A surface that mixes oily and polar groups poses a problem of exchange. Covering the oily groups releases water favorably, but every polar group covered along with them loses its water and needs a new partner. The site considered here, on the copper resistance protein CopZ, is of this kind: its strands display methionine, alanine, phenylalanine and histidine, while the adjoining loops carry serine, threonine and glycine.

The target sequence is: MRHRPVLGASVLAGALALAGCGAGDSPADLSVGTAYMPQPVSATMAAGFLTITNDGGTGDELTSVTSDAGEVTVHETVDGAMRQVDRLPIPAHGELALESGGNHLMFEKLKRQPKQGQTLSVELHFADSDPVTVEMPVKPATYRPGGGSAHSGHTGN

The starting design is a helical minibinder of 67 residues: MSKEAEEMIELLRKNVKDLPEETIMIIMEELKKSGENEKVLAELRKIIEEHGEDASFLKEQVKRVFQ

Folding the sequences together gives this model.
Amino acid sequence: MRHRPVLGASVLAGALALAGCGAGDSPADLSVGTAYMPQPVSATMAAGFLTITNDGGTGDELTSVTSDAGEVTVHETVDGAMRQVDRLPIPAHGELALESGGNHLMFEKLKRQPKQGQTLSVELHFADSDPVTVEMPVKPATYRPGGGSAHSGHTGN
Amino acid sequence: MSKEAEEMIELLRKNVKDLPEETIMIIMEELKKSGENEKVLAELRKIIEEHGEDASFLKEQVKRVFQ
Repeated sequence: MRHRPVLGASVLAGALALAGCGAGDSPADLSVGTAYMPQPVSATMAAGFLTITNDGGTGDELTSVTSDAGEVTVHETVDGAMRQVDRLPIPAHGELALESGGNHLMFEKLKRQPKQGQTLSVELHFADSDPVTVEMPVKPATYRPGGGSAHSGHTGN
Repeated sequence: MSKEAEEMIELLRKNVKDLPEETIMIIMEELKKSGENEKVLAELRKIIEEHGEDASFLKEQVKRVFQ
């Protein structure tokens, strides 16, 4: 039936294309920074930290983390209590911060105890973005970004 | 976890201010799982000696708690 390619006044065909096309926000646009691991006291367990920035107009989620160094899980801290979670949201035009006292990575079954001056590789997996590989330097056990390595009297640094 | 281990954790929190809470929680987990594992105790002592405000006092407290 060559005379039926158009269901008549289907202005809807144009409307359907518009409804299906990007009237929405820009895709998630993820970058990772400030990655580090305080030198662990355990031969098998360690914590890790990093920040994921999303410059895009669509949210995303951190869904898993892998590493050749060991097994990695994602955790949150709520009212001082830590618990493993399956995923963490990454807001549009925002960030997901994994920082001491908050969200963090937990490494378990480490093949060797990480020592300051070494670097571990991690791969971050997302719901809607390609994986990102990040180098995570091992820092002194008391290291904190922004001057946390000094005595607590250090202001503004 | 033993009462001695709890006292040790309190010593760490009070005397090593820059130690991340996650590191303290890992120490607590190791102590619960392995008992008072000598390797964990040695690492704990090193942290206190390197970063504690009064190493002589802290060394004696660590010895009492983990003897």

All structures and binding changes described here are computed, and none is measured.

At the start, the binder meets the target mainly through its second helix. Binder Glu22 lies against target Ala47, Phe49, Met82 and His104, and hydrogen bonds to target Ser100 and the backbone of Gly101. One turn along, binder Ile26 rests on target Met45, Ala46 and Met106, and a turn beyond that, binder Glu30 hydrogen bonds to target Ser42 and Thr44. Each candidate is made from, and compared with, the current lead, initially this design.

Glutamate in place of Asp18, together with threonine in place of Glu22, weakens predicted affinity for the target. In the lead, the backbone of binder Asp18 hydrogen bonds to target Arg144. The candidate cannot be placed reliably on the target, so its contacts are unknown. Threonine may be too short to reach the partners of binder Glu22, but the effects of the two mutations cannot be separated. Neither is kept.

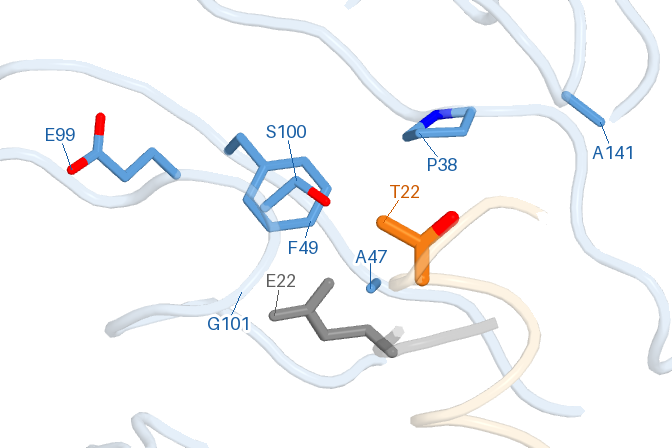
Threonine (orange) in place of binder Glu22 (gray), with target residues including Ala47, Phe49, Ser100 and Gly101 in blue. In every panel, a dashed line is a polar contact in that particular model; the description keeps to bonds found in a majority of the models.

Alanine in place of Val16, with arginine in place of Glu22, is worth a look because it is predicted to impair binding. Binder Val16 only grazes target Thr142, whereas position 22 is closely surrounded, so a longer side chain of opposite charge there is the likelier cause. With no dependable arrangement for the complex, this remains an inference, and the lead stands.

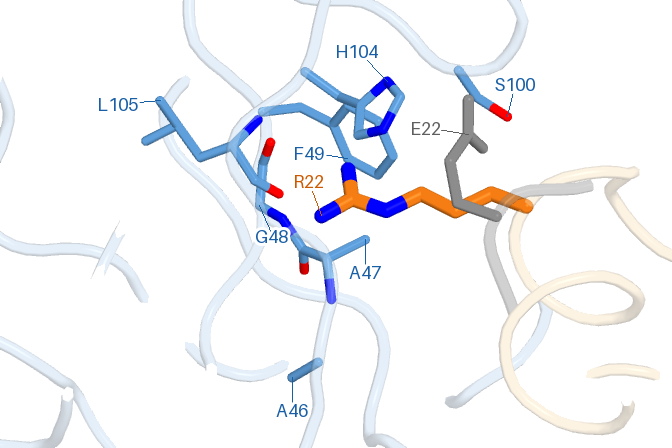
Arginine in place of binder Glu22, laid onto the earlier design's pose, near target Ala47, Phe49, Ser100 and His104.

The variant with serine in place of Val16 and glutamine in place of Ile26 is expected to bind the target worse. Again its position on the target is uncertain. Glutamine would bring a polar amide to the methionines and alanine that binder Ile26 covers, plausibly shedding water without compensation, although the serine may contribute too. Both mutations are dropped.

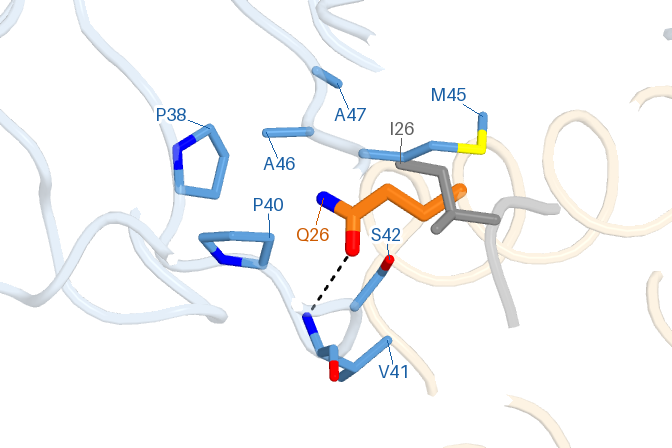
Glutamine in place of binder Ile26, near target Val41, Met45, Ala46 and Ala47.

With methionine in place of Glu60, the modelled interaction with the target benefits greatly. The position lies on the binder's fourth helix, and neither side chain makes lasting contact with the target. Elsewhere, binder Glu43 gains a hydrogen bond to target Gln39, and binder Ile47 settles against target Ala141. Exchanging a charge for a nonpolar chain may alter how the helices sit together, but no direct contact explains the gain. This candidate becomes the current lead.

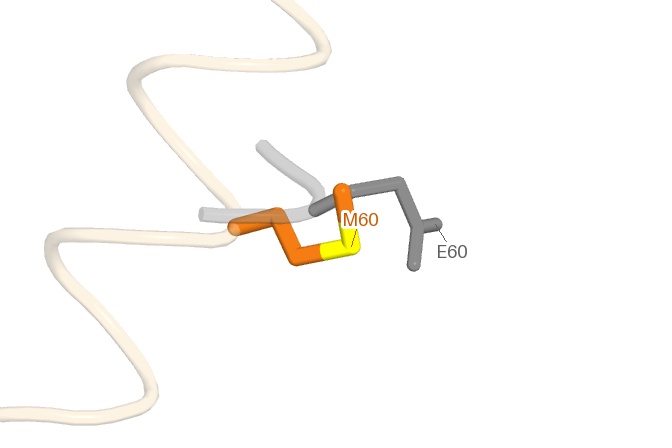
Methionine in place of binder Glu60, with no target residue near enough to be drawn.

Alanine in place of Glu29 sharply weakens predicted affinity. This glutamate, on the second helix, leans on target Met45, which alanine fails to reach. Binder Leu19 picks up target Ala141, but both contacts gained with Met60 disappear, as does the packing of binder Asp18 against target Arg144. The methylene groups of the glutamate may therefore help to seat the whole binder, and it is retained.

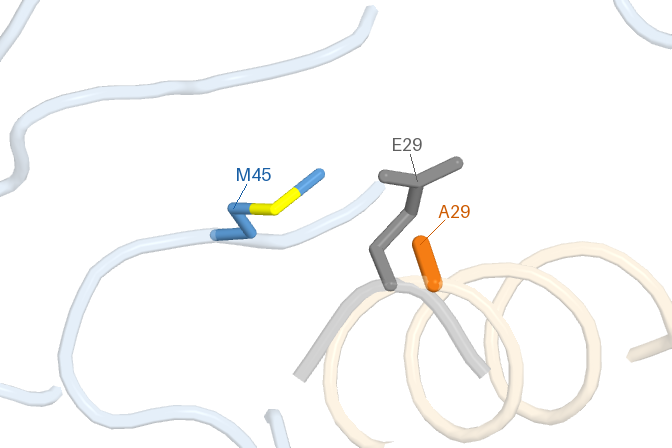
Alanine in place of binder Glu29, beside target Met45.

Lysine in place of Glu21 merits attention because it improves computed binding. Near the start of the second helix, the glutamate only brushes target Met82 and Ser100, while the lysine hydrogen bonds to that serine through its backbone. The binder also shifts, bringing its Met8, Asn15 and Leu19 onto target Val41, Thr142 and Ala141, respectively, and giving up some contacts with target Gln39, Met82 and Arg144. The gain may owe more to this reseating than to any pairing of the new charge. Lys21 joins the lead.

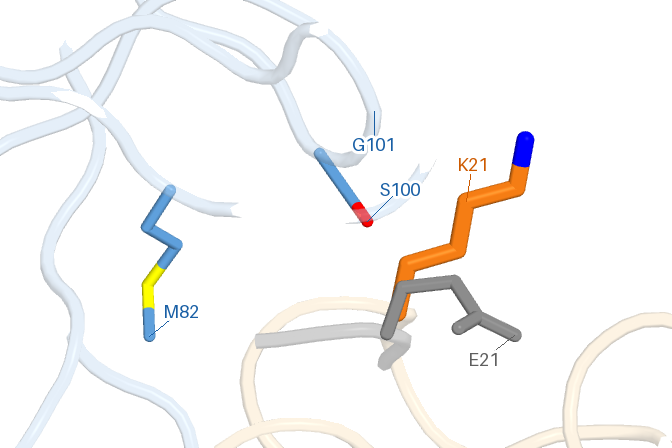
Lysine in place of binder Glu21, with target Met82, Ser100 and Gly101.

The variant with serine in place of Ala5 and aspartate in place of Asn15 is predicted to bind better. Both lie on the first helix, where position 5 stays clear of the target and position 15 touches target Thr142 before and after. Farther off, binder Lys21 gains target Gly101 and binder Glu22 regains target Met82, while binder Met25 leaves target Ala81. Neither mutation can be credited alone, and both are carried forward.

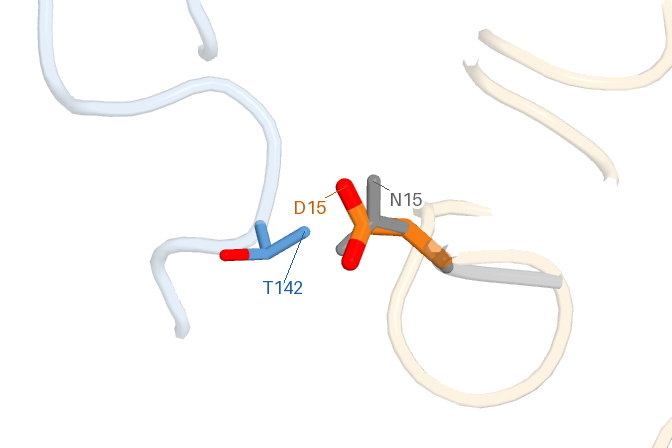
Aspartate in place of binder Asn15, beside target Thr142.

With lysine in place of Glu6 and serine in place of Asp15, the computed interaction is essentially unaffected. Binder position 6 makes no persistent contact in either form, and the serine only skims target Thr142, which suggests that close packing there matters little. The current lead is unchanged.

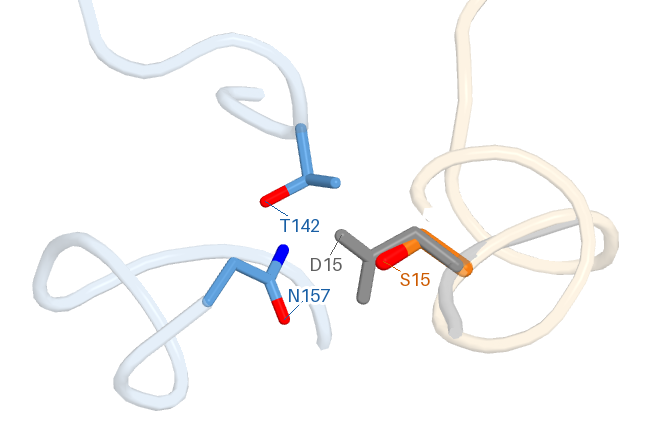
Serine in place of binder Asp15, with target Thr142 and Asn157.

Tyrosine in place of Lys21, combined with serine in place of Glu22, greatly weakens predicted affinity. Tyrosine preserves the contacts that lysine makes. Serine still touches target Phe49 and hydrogen bonds to the target's Ser100 and Gly101 loop, but no longer reaches target Ala47, Met82 or His104. Although binder Ile26 now meets that alanine, the shortened side chain at position 22 seems the likelier cause of the loss. The pair is discarded.

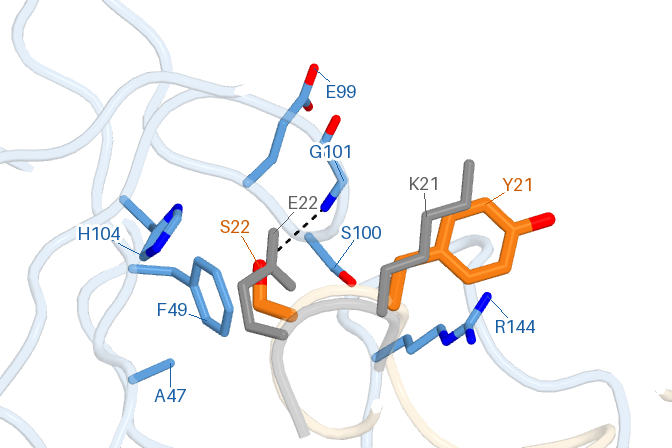
Serine in place of binder Glu22 and tyrosine in place of binder Lys21, near target Phe49, Ser100, Gly101 and His104.

Asparagine in place of Asp18 is worth a look because it hardly moves predicted binding. At the end of the first helix, the neutral amide rests on target Thr142 as the carboxylate does, though the backbone hydrogen bond to target Arg144 is no longer seen. Neither that bond nor the charge appears essential. The lead keeps its aspartate.

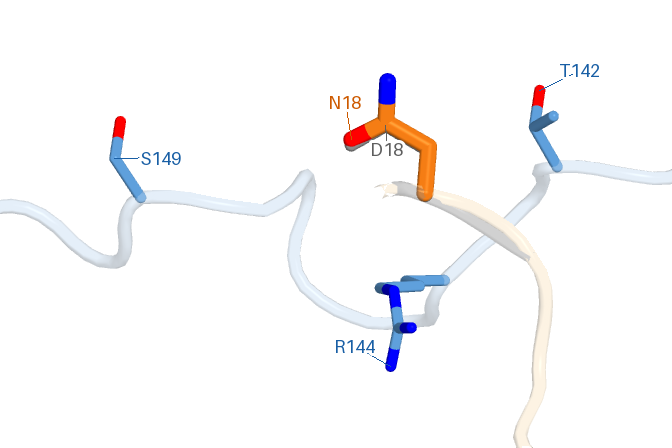
Asparagine in place of binder Asp18, with target Thr142 and Arg144.

The variant with tryptophan in place of Pro20 is expected to bind far worse. The proline, in the loop before the second helix, sits against target Pro38. Tryptophan adds target Tyr36, Phe49, Ser100 and Pro145, plus a hydrogen bond to the backbone of target Tyr143. Yet binder Lys21 loses target Gly101, and binder Glu22 loses target Met82. The bulky ring may displace the start of the helix, or the loop may need the rigidity of proline, which is retained.

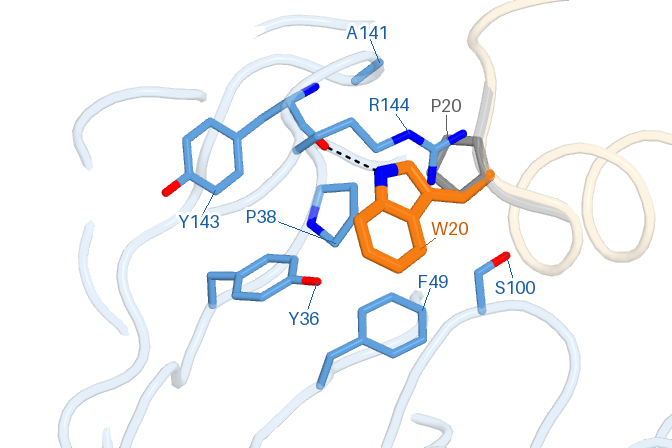
Tryptophan in place of binder Pro20, among target Tyr36, Pro38, Phe49 and Tyr143.

With tyrosine in place of Asp15 and glutamate in place of Met25, the predicted interaction suffers. Each position keeps its target partner, Thr142 and Met82 respectively, but binder Lys21 lets go of target Ser100 and Gly101, and binder Glu30 comes off target Met45. A carboxylate is plausibly a poorer neighbor for methionine than another methionine is, though the tyrosine may share the blame. Neither is adopted.

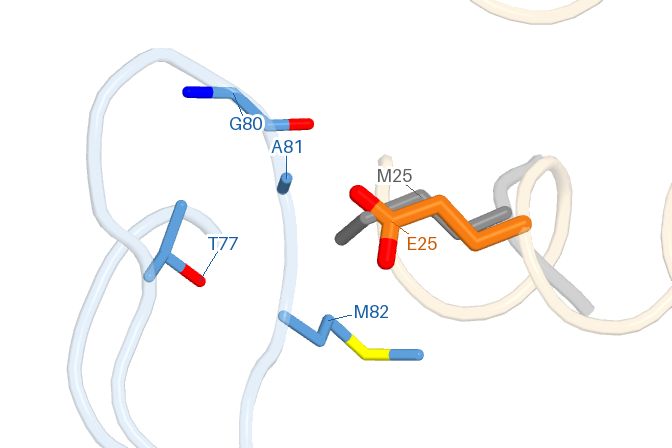
Glutamate in place of binder Met25, near target Thr77, Gly80, Ala81 and Met82.

Alanine in place of Glu22, with tyrosine in place of Lys33, weakens computed affinity by a wide margin. Alanine keeps only target Phe49 and a backbone hydrogen bond to target Ser100, while the tyrosine loses the lysine's faint contact with target Met45. New contacts elsewhere, with target Ala47, Thr77 and Gly80, do not compensate. Removal of the glutamate probably dominates, and the lead stands.

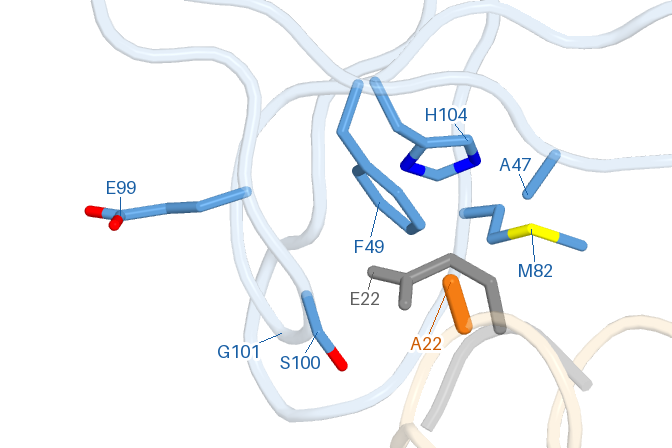
Alanine in place of binder Glu22, with target Ala47, Phe49, Met82, Ser100 and His104.

Leucine in place of Ser56 merits attention because it leaves modelled binding about where it is. Neither residue engages the target from this position on the fourth helix, so adding nonpolar character to that helix does not seem to be a general route to improvement. The serine stays.

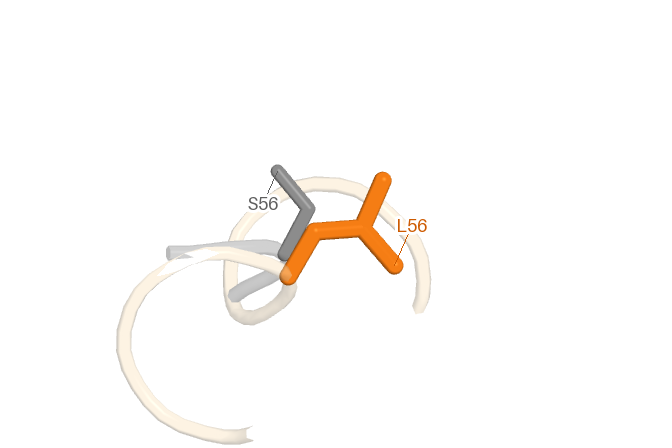
Leucine in place of binder Ser56, with no target residue near enough to be drawn.

The variant with isoleucine in place of Met25 and lysine in place of Ile26 is predicted to bind much worse. Binder position 25 still meets target Met82, but the lysine keeps only target Met45, abandoning Ala46 and Met106. Binder Glu22 loses target Ala47 while gaining a hydrogen bond to target Thr77, and binder Glu30 loses its bond to target Ser42. A charge on the nonpolar patch is the likelier fault, though it is not tested alone. Both mutations are dropped.

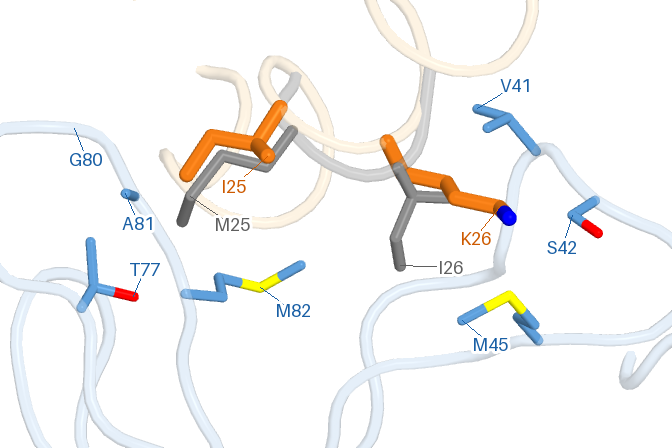
Lysine in place of binder Ile26 and isoleucine in place of binder Met25, near target Ser42, Met45, Thr77 and Met82.

With phenylalanine in place of Glu30, the modelled interaction suffers. In the current lead, this glutamate hydrogen bonds to target Ser42 and lies against target Met45. The ring cannot replace the carboxylate as a partner for the hydroxyl and finds no stable contact of its own, which presumably explains the loss. Glutamate is retained.

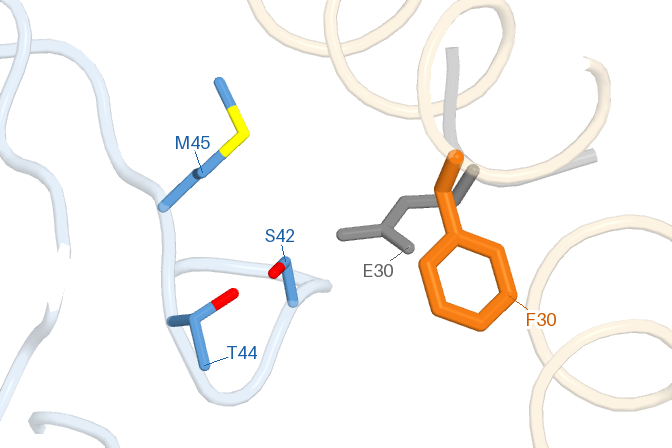
Phenylalanine in place of binder Glu30, with target Ser42, Thr44 and Met45.

Leucine in place of both Lys21 and Glu22 strongly weakens predicted affinity. Binder Leu21 keeps the lysine's contacts, and binder Leu22 still touches target Ala47, Phe49, Met82 and His104, but forms no hydrogen bonds to target Ser100 or Gly101. Binder Leu11 also leaves target Val41. Within the limits of a double mutation, this suggests that filling the space at position 22 is insufficient without the polar tip. The lead is unchanged.

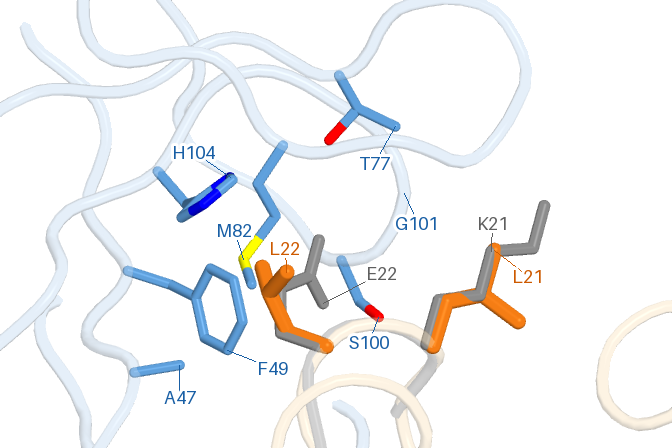
Leucines in place of binder Glu22 and Lys21, near target Phe49, Met82, Ser100, Gly101 and His104.

Tyrosine in place of Ile26 is worth a look because it severely impairs predicted binding. Like lysine, tyrosine holds target Met45 but misses Ala46 and Met106. Binder Leu19 and Ile27 come away from target Ala141 and Val41, and the hydrogen bond from binder Glu30 to target Ser42 breaks. This single mutation suggests that the patch suits a compact aliphatic group, and isoleucine is kept.

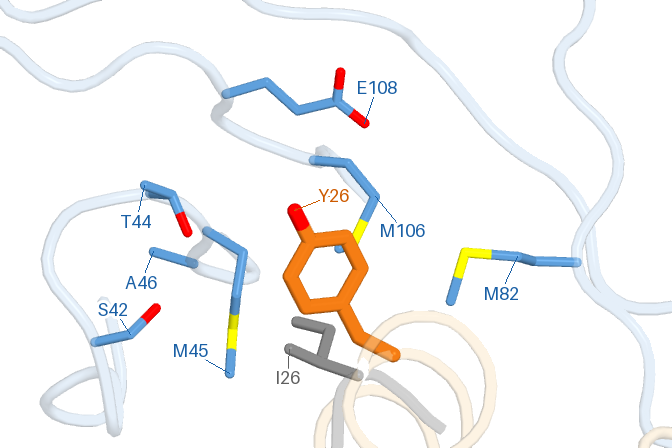
Tyrosine in place of binder Ile26, with target Ser42, Met45, Ala46 and Met106.

The best design overall thus carries serine in place of Ala5, aspartate in place of Asn15, lysine in place of Glu21 and methionine in place of Glu60. It is predicted to bind far better than the starting design, and its interface is modelled with confidence.

Its sequence is: MSKESEEMIELLRKDVKDLPKETIMIIMEELKKSGENEKVLAELRKIIEEHGEDASFLKMQVKRVFQ

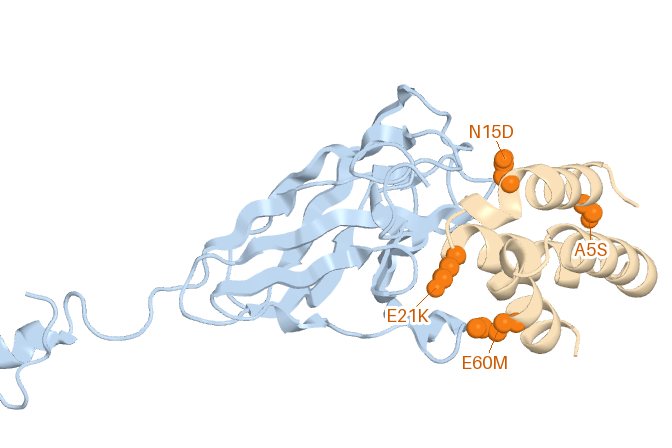
The final complex, with the target in pale blue, the binder in pale orange and the side chains that differ from the start as orange spheres.

The predictions favor a binder that presents one helix with alternating polar and nonpolar anchors. At binder position 22 they favor glutamate, whose stem lies against target Ala47, Phe49, Met82 and His104 while its tip bonds to the Ser100 and Gly101 loop. Every replacement fares worse, although each comes with a second mutation. Position 26 is best served by a compact nonpolar side chain over target Met45, Ala46 and Met106, and position 30 by a hydrogen bond acceptor for target Ser42. Binder Pro20 and Glu29 are also worth keeping, as, less certainly, is Met25.

The models tolerate some polar exchanges at binder positions 15 and 18, and prefer lysine to glutamate at 21 and methionine to glutamate at 60, perhaps through the seating of the binder as a whole. They disfavor shortening position 22, reversing its charge or making it purely nonpolar; placing a polar, charged or bulky group at 26; and introducing large rings at 20 or 30, even where a ring touches more of the target.